# A helical minibinder against a bacterial DUF3168 protein

The target was a bacterial protein containing DUF3168, a domain of unknown function. Its binding site was a stretch of beta sheet with exposed hydrophobic side chains, bordered by charged residues and by a loop carrying a tyrosine between two glycines.

Target sequence: MYHPKTNEWDEAMKAVFDRIDALLEDRYGGSWRLRRNRPERGTTANPEADGLFNVGVFFTPGYGSRLGRGYLVEVVLATEEAVPARKRDEIESLVRDLLVEYLPEYFPGRNLSVDRDGSMYKIHGDLGLGRA

Starting minibinder, 93 residues long: SKRLTDYQLQAYKVLDNLRDAFNLLIAGKDPSQKELFPKPPSKAELAELKKELDAVLAEMKASIDAGNASRAVMQKFVDRLVKVIEDFIARVR

A model of the two together, with the target as the first chain:
């Protein structure tokens, strides 16, 4: 049970992903048609809930993983159109690169890494969970 | 056959990641195993753990198949899998 519970951690992580969402929407937002009933970009208070991209993380304790506990990075495109594998790989690599750039800014003094854990990227390292 | 939603495609990746990781744990190939189990579990104990994990993973797959594949739903399944492992650790100490 090592999911971070502090408002500061949650707020920082949300801010990182909202910034990434904005860049993805700027670059790719017109590339695919939104699925039915998906709100247009900027029409909700939560960037995760509108536009083409729903990006975020969920916590895993890392049992069975060489990288250990961390946050698996999830990129969902709210479209019913097929997304070519090449484009999905491009988008996920961009998200990884942006995380590598932004995490030191939002979590100063923490040694965080973003590495492949199976088919998904994982944020791991000094997560600040207190009982390390 | 039917085209999967992107939510389902991404959720299947989570399922595959978890299944692969648990298979390594059960096979004794997980680097964290000594930390988790100072006294190694027996083959019979590991078989019971595998059975319990597989049951939750089957429910998770059924949820994804039905289209209930949001990040919040997937996080709930991950939490259940963590609980199965934590309860197992408590049992074998």
């Amino acid at each position: 049970m090592y999911h971070p519970k502090t408002n500061e951690w949650d707020e920082a992580m949300k801010a990182v992903f909202d910034r990434i969402d904005a860049l993805l929407e700027d670059r790719y937002g017109g590339s695919w048609r939104l699925r039915r009933n998906r709100p247009e970009r900027g029409t909700t208070a939560n960037p995760e809930a509108d536009g083409l991209f729903n990006v975020g993380v969920f916590f895993t304790p890392g049992y069975g993983s060489r990288l250990g506990r961390g946050y698996l990075v999830e990129v969902v495109l709210a479209t019913e159109e097929a997304v070519p594998a090449r484009k999905r790989d491009e988008i996920e690599s961009l998200v990884r690169d942006l995380l590598v750039e932004y995490l030191p800014e939002y979590f100063p003094g923490r040694n965080l890494s973003v590495d492949r854990d199976g088919s998904m990227y994982k944020i791991h390292g000094d997560l600040g969970l207190g009982r390390a | 056959s039917k085209r999967l939603t992107d939510y389902q495609l991404q959720a299947y990746k989570v399922l595959d990641n978890l299944r692969d990781a648990f298979n390594l744990l059960i096979a004794g190939k997980d680097p964290s195993q000594k930390e988790l189990f100072p006294k190694p579990p027996s083959k019979a104990e590991l078989a019971e753990l595998k059975k319990e994990l597989d049951a939750v993973l089957a429910e998770m797959k059924a949820s994804i198949d039905a289209g209930n594949a949001s990040r919040a739903v997937m996080q709930k399944f991950v939490d259940r899998l963590v609980k199965v492992i934590e309860d197992f650790i408590a049992r074998v100490r």

All structures and binding outcomes described here were computational predictions, and none was measured.

The binder met the site mainly through its first and third helices. On helix 1, Asp6 and Gln10 lay against the target's Arg88, while Val14 rested on the target's Phe58 and Met120. Helix 3 laid Arg71 across the sheet and continued toward the target's Tyr63 loop. Each step made one replacement in the parent sequence, meaning the best design up to that point, and was judged against it.

## The sheet and its charged borders

Step 1, R71S, was predicted to bind far more weakly. In the parent sequence, the binder's Arg71 formed salt bridges with the target's Glu48 and Glu74, hydrogen bonded to Asn54, and lay along the strand from Gly56 to Phe58. Serine has neither the charge nor the reach to do the same, which probably accounted for the loss. The variant could not be placed reliably on the target, so its own contacts remained unknown.

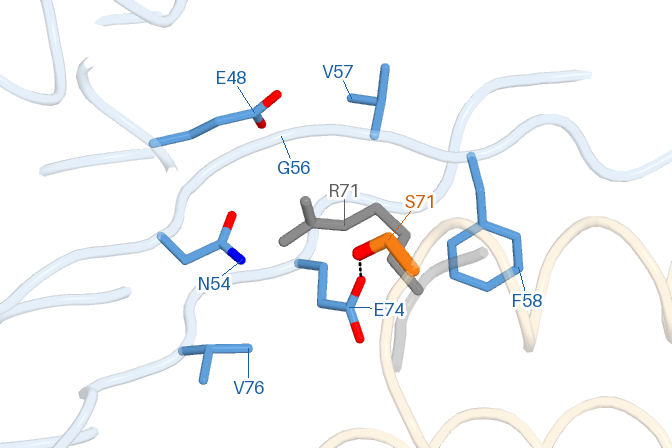
R71S, with the old side chain in gray, the new one in orange, and target residues including Glu48, Asn54 and Glu74 in blue. Each close-up shows one of several predicted models, with close polar atoms joined by dashes; the discussion ignores those that don't recur across predictions.

With D6V in step 2, the modelled interface deteriorated sharply. The binder's Asp6 had paired with the target's Arg88 and hydrogen bonded to the backbone of Leu77. A valine side chain can make neither interaction, and no dependable binding arrangement emerged. The carboxylate likely helped fasten this end of helix 1.

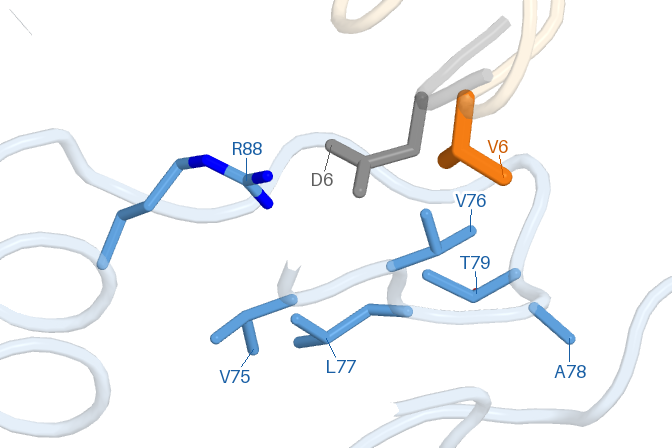
D6V beside the target's Val76, Leu77 and Arg88.

Step 3, V14F, left predicted binding about the same. The phenylalanine kept valine's contacts with the target's Phe58 and Met120 and also reached Leu72. Around Phe58, the binder's Met74 gained contact while its Gln75 and Val78 lost it. This hydrophobic patch apparently accepted a larger group by trading one set of contacts for another, and Val14 was retained.

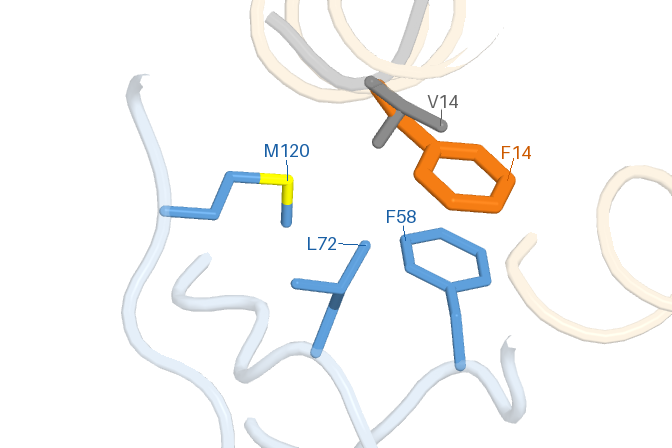
V14F among the target's Phe58, Leu72 and Met120.

D6F, in step 4, was predicted to weaken binding. The ring lay against the target's Val76, Leu77 and Arg88, but aspartate's salt bridge and backbone hydrogen bond were gone. The binder's Gln10 also lost its hydrogen bond to Arg88. Added nonpolar contact seemed a poor exchange for this small polar network.

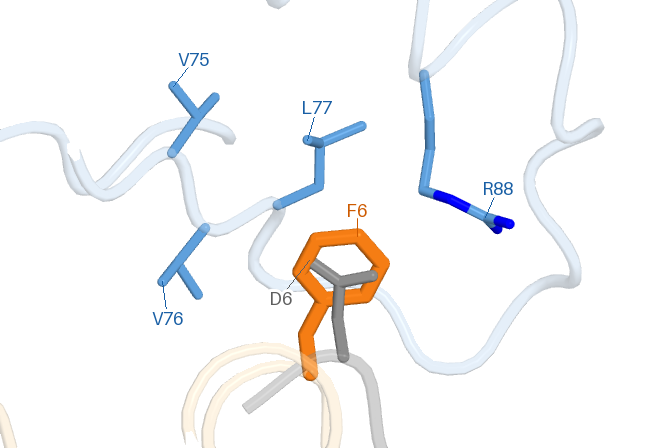
D6F with the target's Val75, Val76, Leu77 and Arg88.

Step 5 introduced V14R, and the modelled interface deteriorated. Arginine still touched the target's Phe58 and added a salt bridge to Glu74, but it gave up Met120. The binder's Lys13 left Met120 too, and its Asn17 lost a hydrogen bond to the backbone of the target's Asp117. Since valine and phenylalanine fared alike, this position probably preferred a nonpolar side chain, even with an opposite charge within reach.

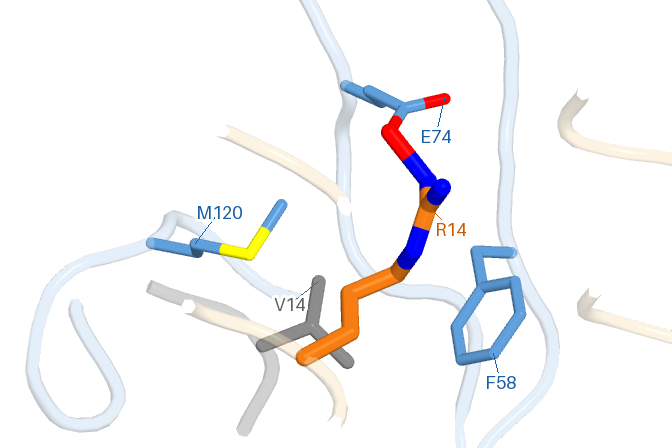
V14R near the target's Phe58, Glu74 and Met120.

## The loop after helix 1

In step 6, S32T made little difference to predicted binding. The binder's Ser32 had only grazed the target's Gly64, and threonine made no lasting contact. Swapping one small hydroxyl side chain for another at the rim probably put little at stake, and the replacement was not kept.

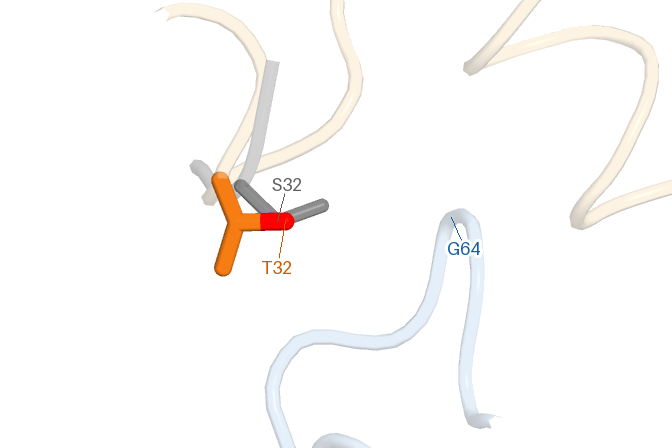
S32T and the target's Gly64.

The modelled interface also held level with L36F in step 7. Both leucine and phenylalanine at this binder loop position leaned on the target's Tyr63. Either hydrophobic group appeared adequate, with no evident benefit from pairing two aromatic rings, so Leu36 stayed.

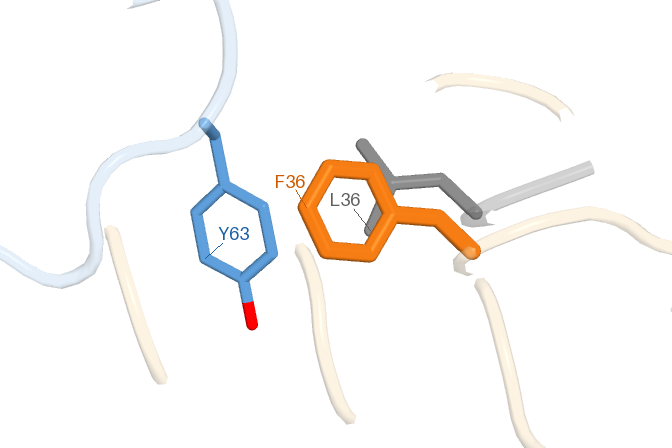
L36F next to the target's Tyr63.

## Polar contacts at the starts of helices 1 and 3

Step 8, R71H, was predicted to weaken binding greatly. Histidine can form hydrogen bonds, but it is shorter than arginine and mostly uncharged at neutral pH. It was therefore unlikely to bridge the target's Glu48 and Glu74, although the predicted complex was too uncertain to show what it did instead.

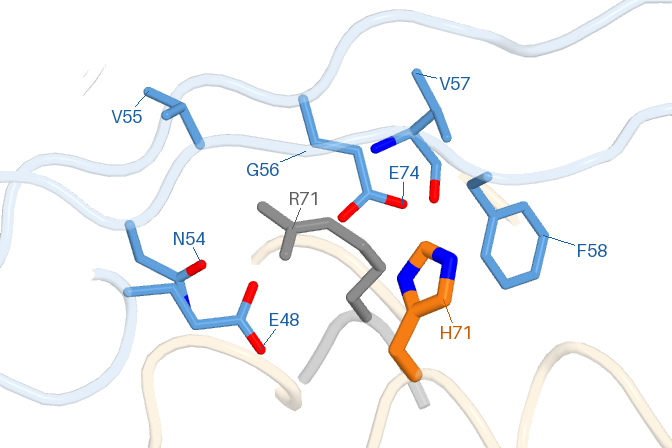
R71H with the target's Glu48, Asn54, Phe58 and Glu74.

Step 9 brought D6W, and predicted binding fell steeply. No trustworthy placement of the binder emerged. Tryptophan lacks the carboxylate that had engaged the target's Arg88 and Leu77 backbone, and its bulk may have been an added burden.

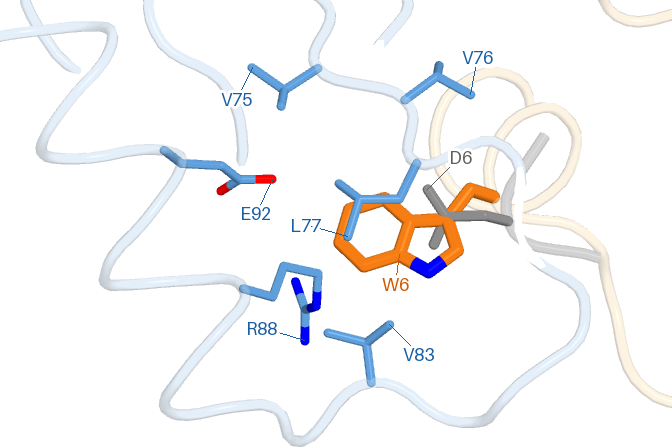
D6W amid the target's Leu77, Val83, Arg88 and Glu92.

The R71A variant of step 10 was predicted to bind much more weakly, again without a well-defined complex. Alanine removed both the charged tip that had met the target's glutamates and the long chain that had rested on the strand. Together with serine and histidine, it suggested that binder position 71 depended on arginine's combination of length, charge and hydrogen bond donors.

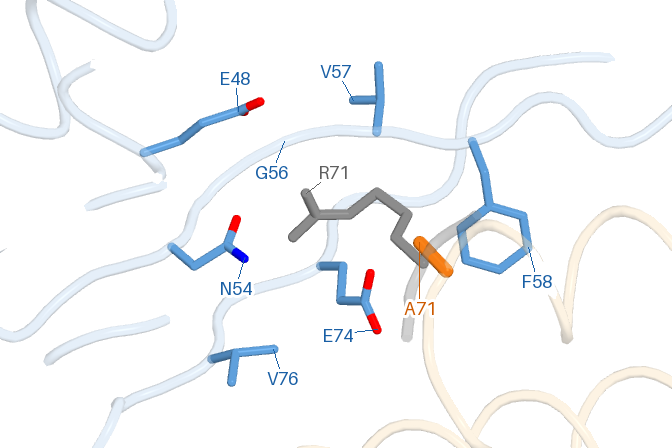
R71A opposite the target's Glu48, Asn54, Gly56 and Glu74.

With Y7E in step 11, the modelled interface improved greatly. The binder's Tyr7 had hydrogen bonded to the target's Arg35 and Asn54 and pressed against Val76, whereas glutamate merely brushed Val76. Elsewhere, the binder's Arg71, Met74 and Glu86 gained packing against the target's Val55, Phe58 and Tyr63, respectively, while packing was lost between Arg71 and the target's Glu74 and between the binder's Val78 and Phe58.

The direct contacts at position 7 did not explain the gain. A negative charge may have suited the nearby target residues Arg35 and Arg38, or removing the ring may have let the helices settle differently. Y7E was carried forward in the parent sequence.

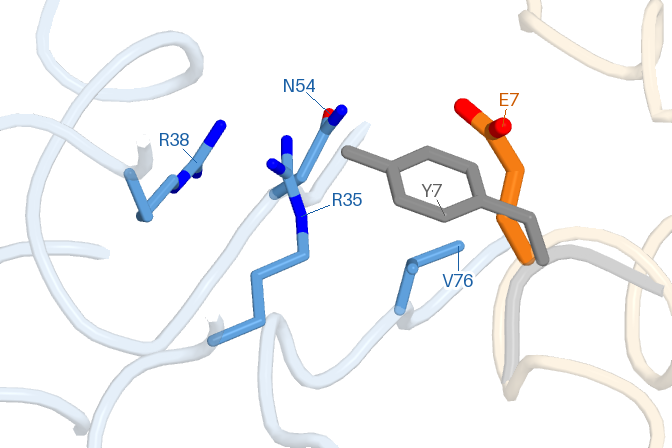
Y7E with the target's Arg35, Arg38, Asn54 and Val76.

## Along helix 1, from the Tyr63 loop to Arg88

Step 12 added L24D to the new parent sequence, with essentially no change in predicted binding. Both side chains, late in helix 1, only skimmed the target's Gly64. The binder's Asn17 gained a hydrogen bond to the target's Asp117, while its Glu86 and Ile89 lost contact with Tyr63. These shifts may have offset one another, and Leu24 remained.

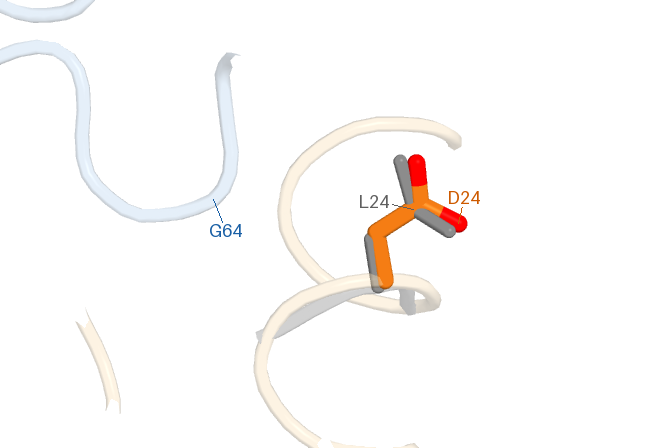
L24D close to the target's Gly64.

F22V, in step 13, was predicted to bind more weakly. The binder's Phe22 had made only glancing contact with the target's Tyr63, and valine made none that persisted. Despite some gains elsewhere, the binder's Glu86 and Ile89 stopped packing against that tyrosine. The large ring may have supported the binder's own structure and helped position the end of helix 3.

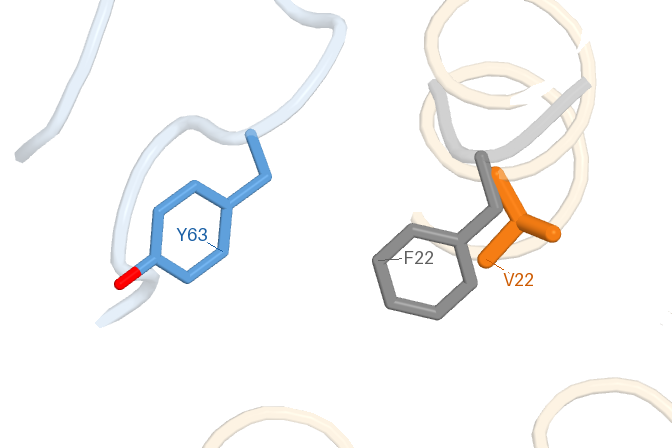
F22V and the target's Tyr63.

Step 14 repeated D6W, now alongside Glu7, and the modelled interface deteriorated severely. This time the contacts could be read: tryptophan spread over the target's Val76, Leu77, Val83 and Arg88. Aspartate's two polar interactions disappeared, and the binder's Gln10 lost its hold on Arg88. As with phenylalanine, covering more surface did not appear to make up for them.

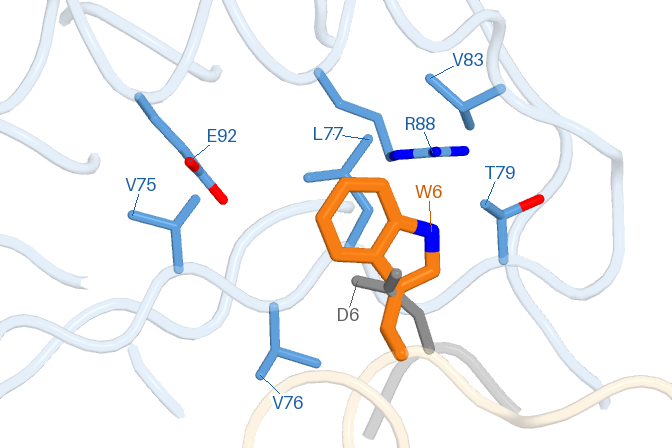
D6W in the Glu7 background, with the target's Val76, Leu77, Val83 and Arg88.

## The rim around Gly64 and the surface beyond

In step 15, D30N was predicted to weaken binding. Like the aspartate in this binder loop, asparagine sat against the target's Gly64, and it added a hydrogen bond to the backbone of Gly62. However, the binder's Glu86 and Ile89 lost their contacts with the target's Tyr63. L24D had shed those same contacts without a penalty, so the missing negative charge may also have mattered.

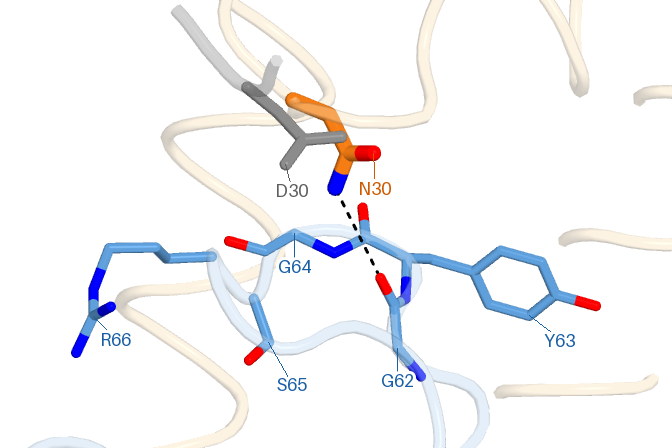
D30N beside the target loop from Gly62 to Arg66.

The S32D variant in step 16 was predicted to bind more tightly. Neither serine nor aspartate made a persistent contact with the target, so the contacts offered no explanation. One possibility was longer-range attraction to the target's Arg66, which would fit the lack of effect from uncharged threonine here and the cost of D30N nearby. S32D joined Y7E in the parent sequence.

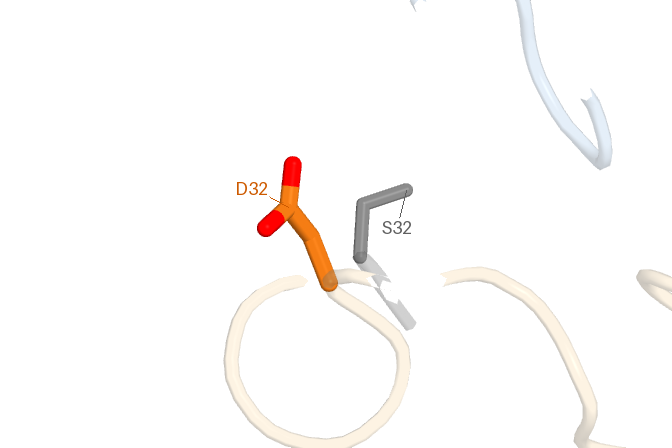
S32D in the binder loop, with no target residue near enough to be drawn.

Step 17, E52K, left the modelled interface about as it was. This position lay on the binder's helix 2, where neither glutamate nor lysine engaged the target. Even a charge reversal seemed to matter little away from the site, and Glu52 was kept.

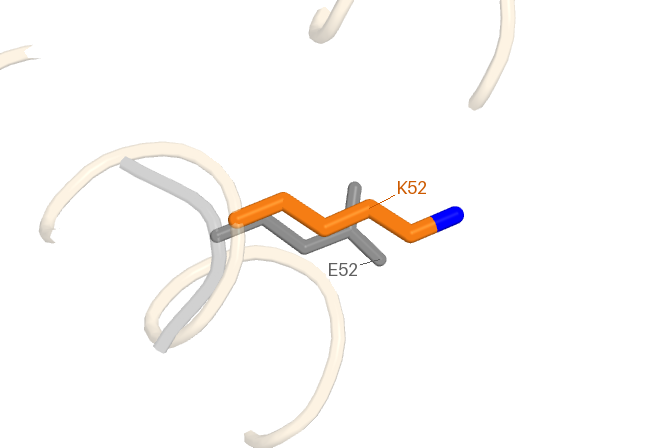
E52K on binder helix 2, with no target residue within drawing range.

## Helix 3 over Phe58

Step 18 made the replacement V78I, and the modelled interface improved. In the parent sequence, the binder's Val78 had only a marginal contact with the target's Phe59, whereas isoleucine packed against Phe58. One extra carbon probably closed a small gap while preserving the branched, hydrophobic character of the position. V78I was retained.

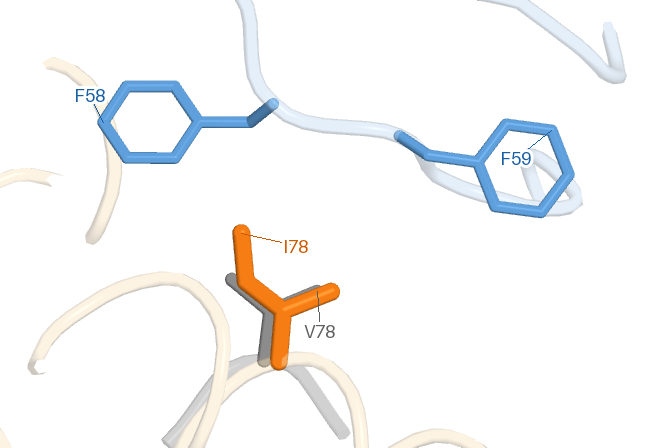
V78I alongside the target's Phe58 and Phe59.

## What this target wants from a binder

The best design overall was Y7E+S32D+V78I. It was predicted to bind far more tightly than the starting design, and its interface was modelled with confidence.

Final sequence: SKRLTDEQLQAYKVLDNLRDAFNLLIAGKDPDQKELFPKPPSKAELAELKKELDAVLAEMKASIDAGNASRAVMQKFIDRLVKVIEDFIARVR

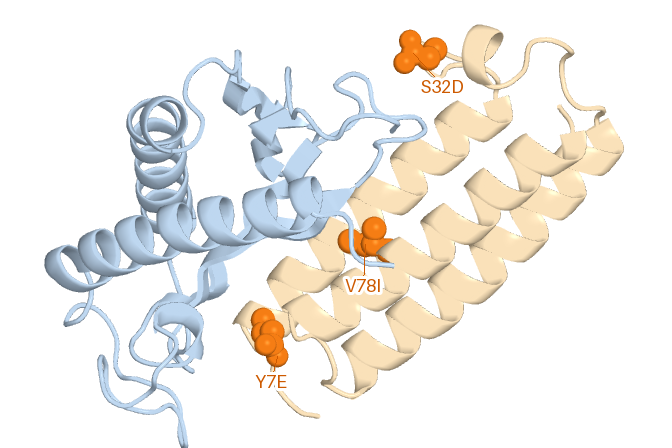
The whole final complex, with the target in pale blue, the binder in pale orange, and the side chains of Y7E+S32D+V78I as orange spheres.

Above all, the predictions favored two charged anchors on the binder. Arg71 joined the target's Glu48, Glu74 and Asn54, while Asp6 held the target's Arg88 and Leu77 backbone, with the binder's Gln10 also bonding to Arg88. Every replacement tried at either anchor weakened predicted binding, although close relatives such as lysine at 71 or glutamate at 6 were not tested.

Around the target's Phe58, the models favored hydrophobic binder side chains: valine or phenylalanine at 14 and isoleucine at 78, with Met74 alongside. The target's Tyr63 accepted leucine or phenylalanine at binder position 36, and in the final model it also met the binder's Ile85, Glu86 and Ile89. At the edges, acidic residues were preferred at binder positions 7, 30 and 32, possibly because of the target's nearby arginines.

The changes to avoid, by these predictions, were shorter side chains at 71, hydrophobic ones at 6, arginine at 14, and trimming Phe22 to valine. Extra contacts alone were a poor guide, since several replacements that added them weakened predicted binding, while two of the three that strengthened it hardly touched the target.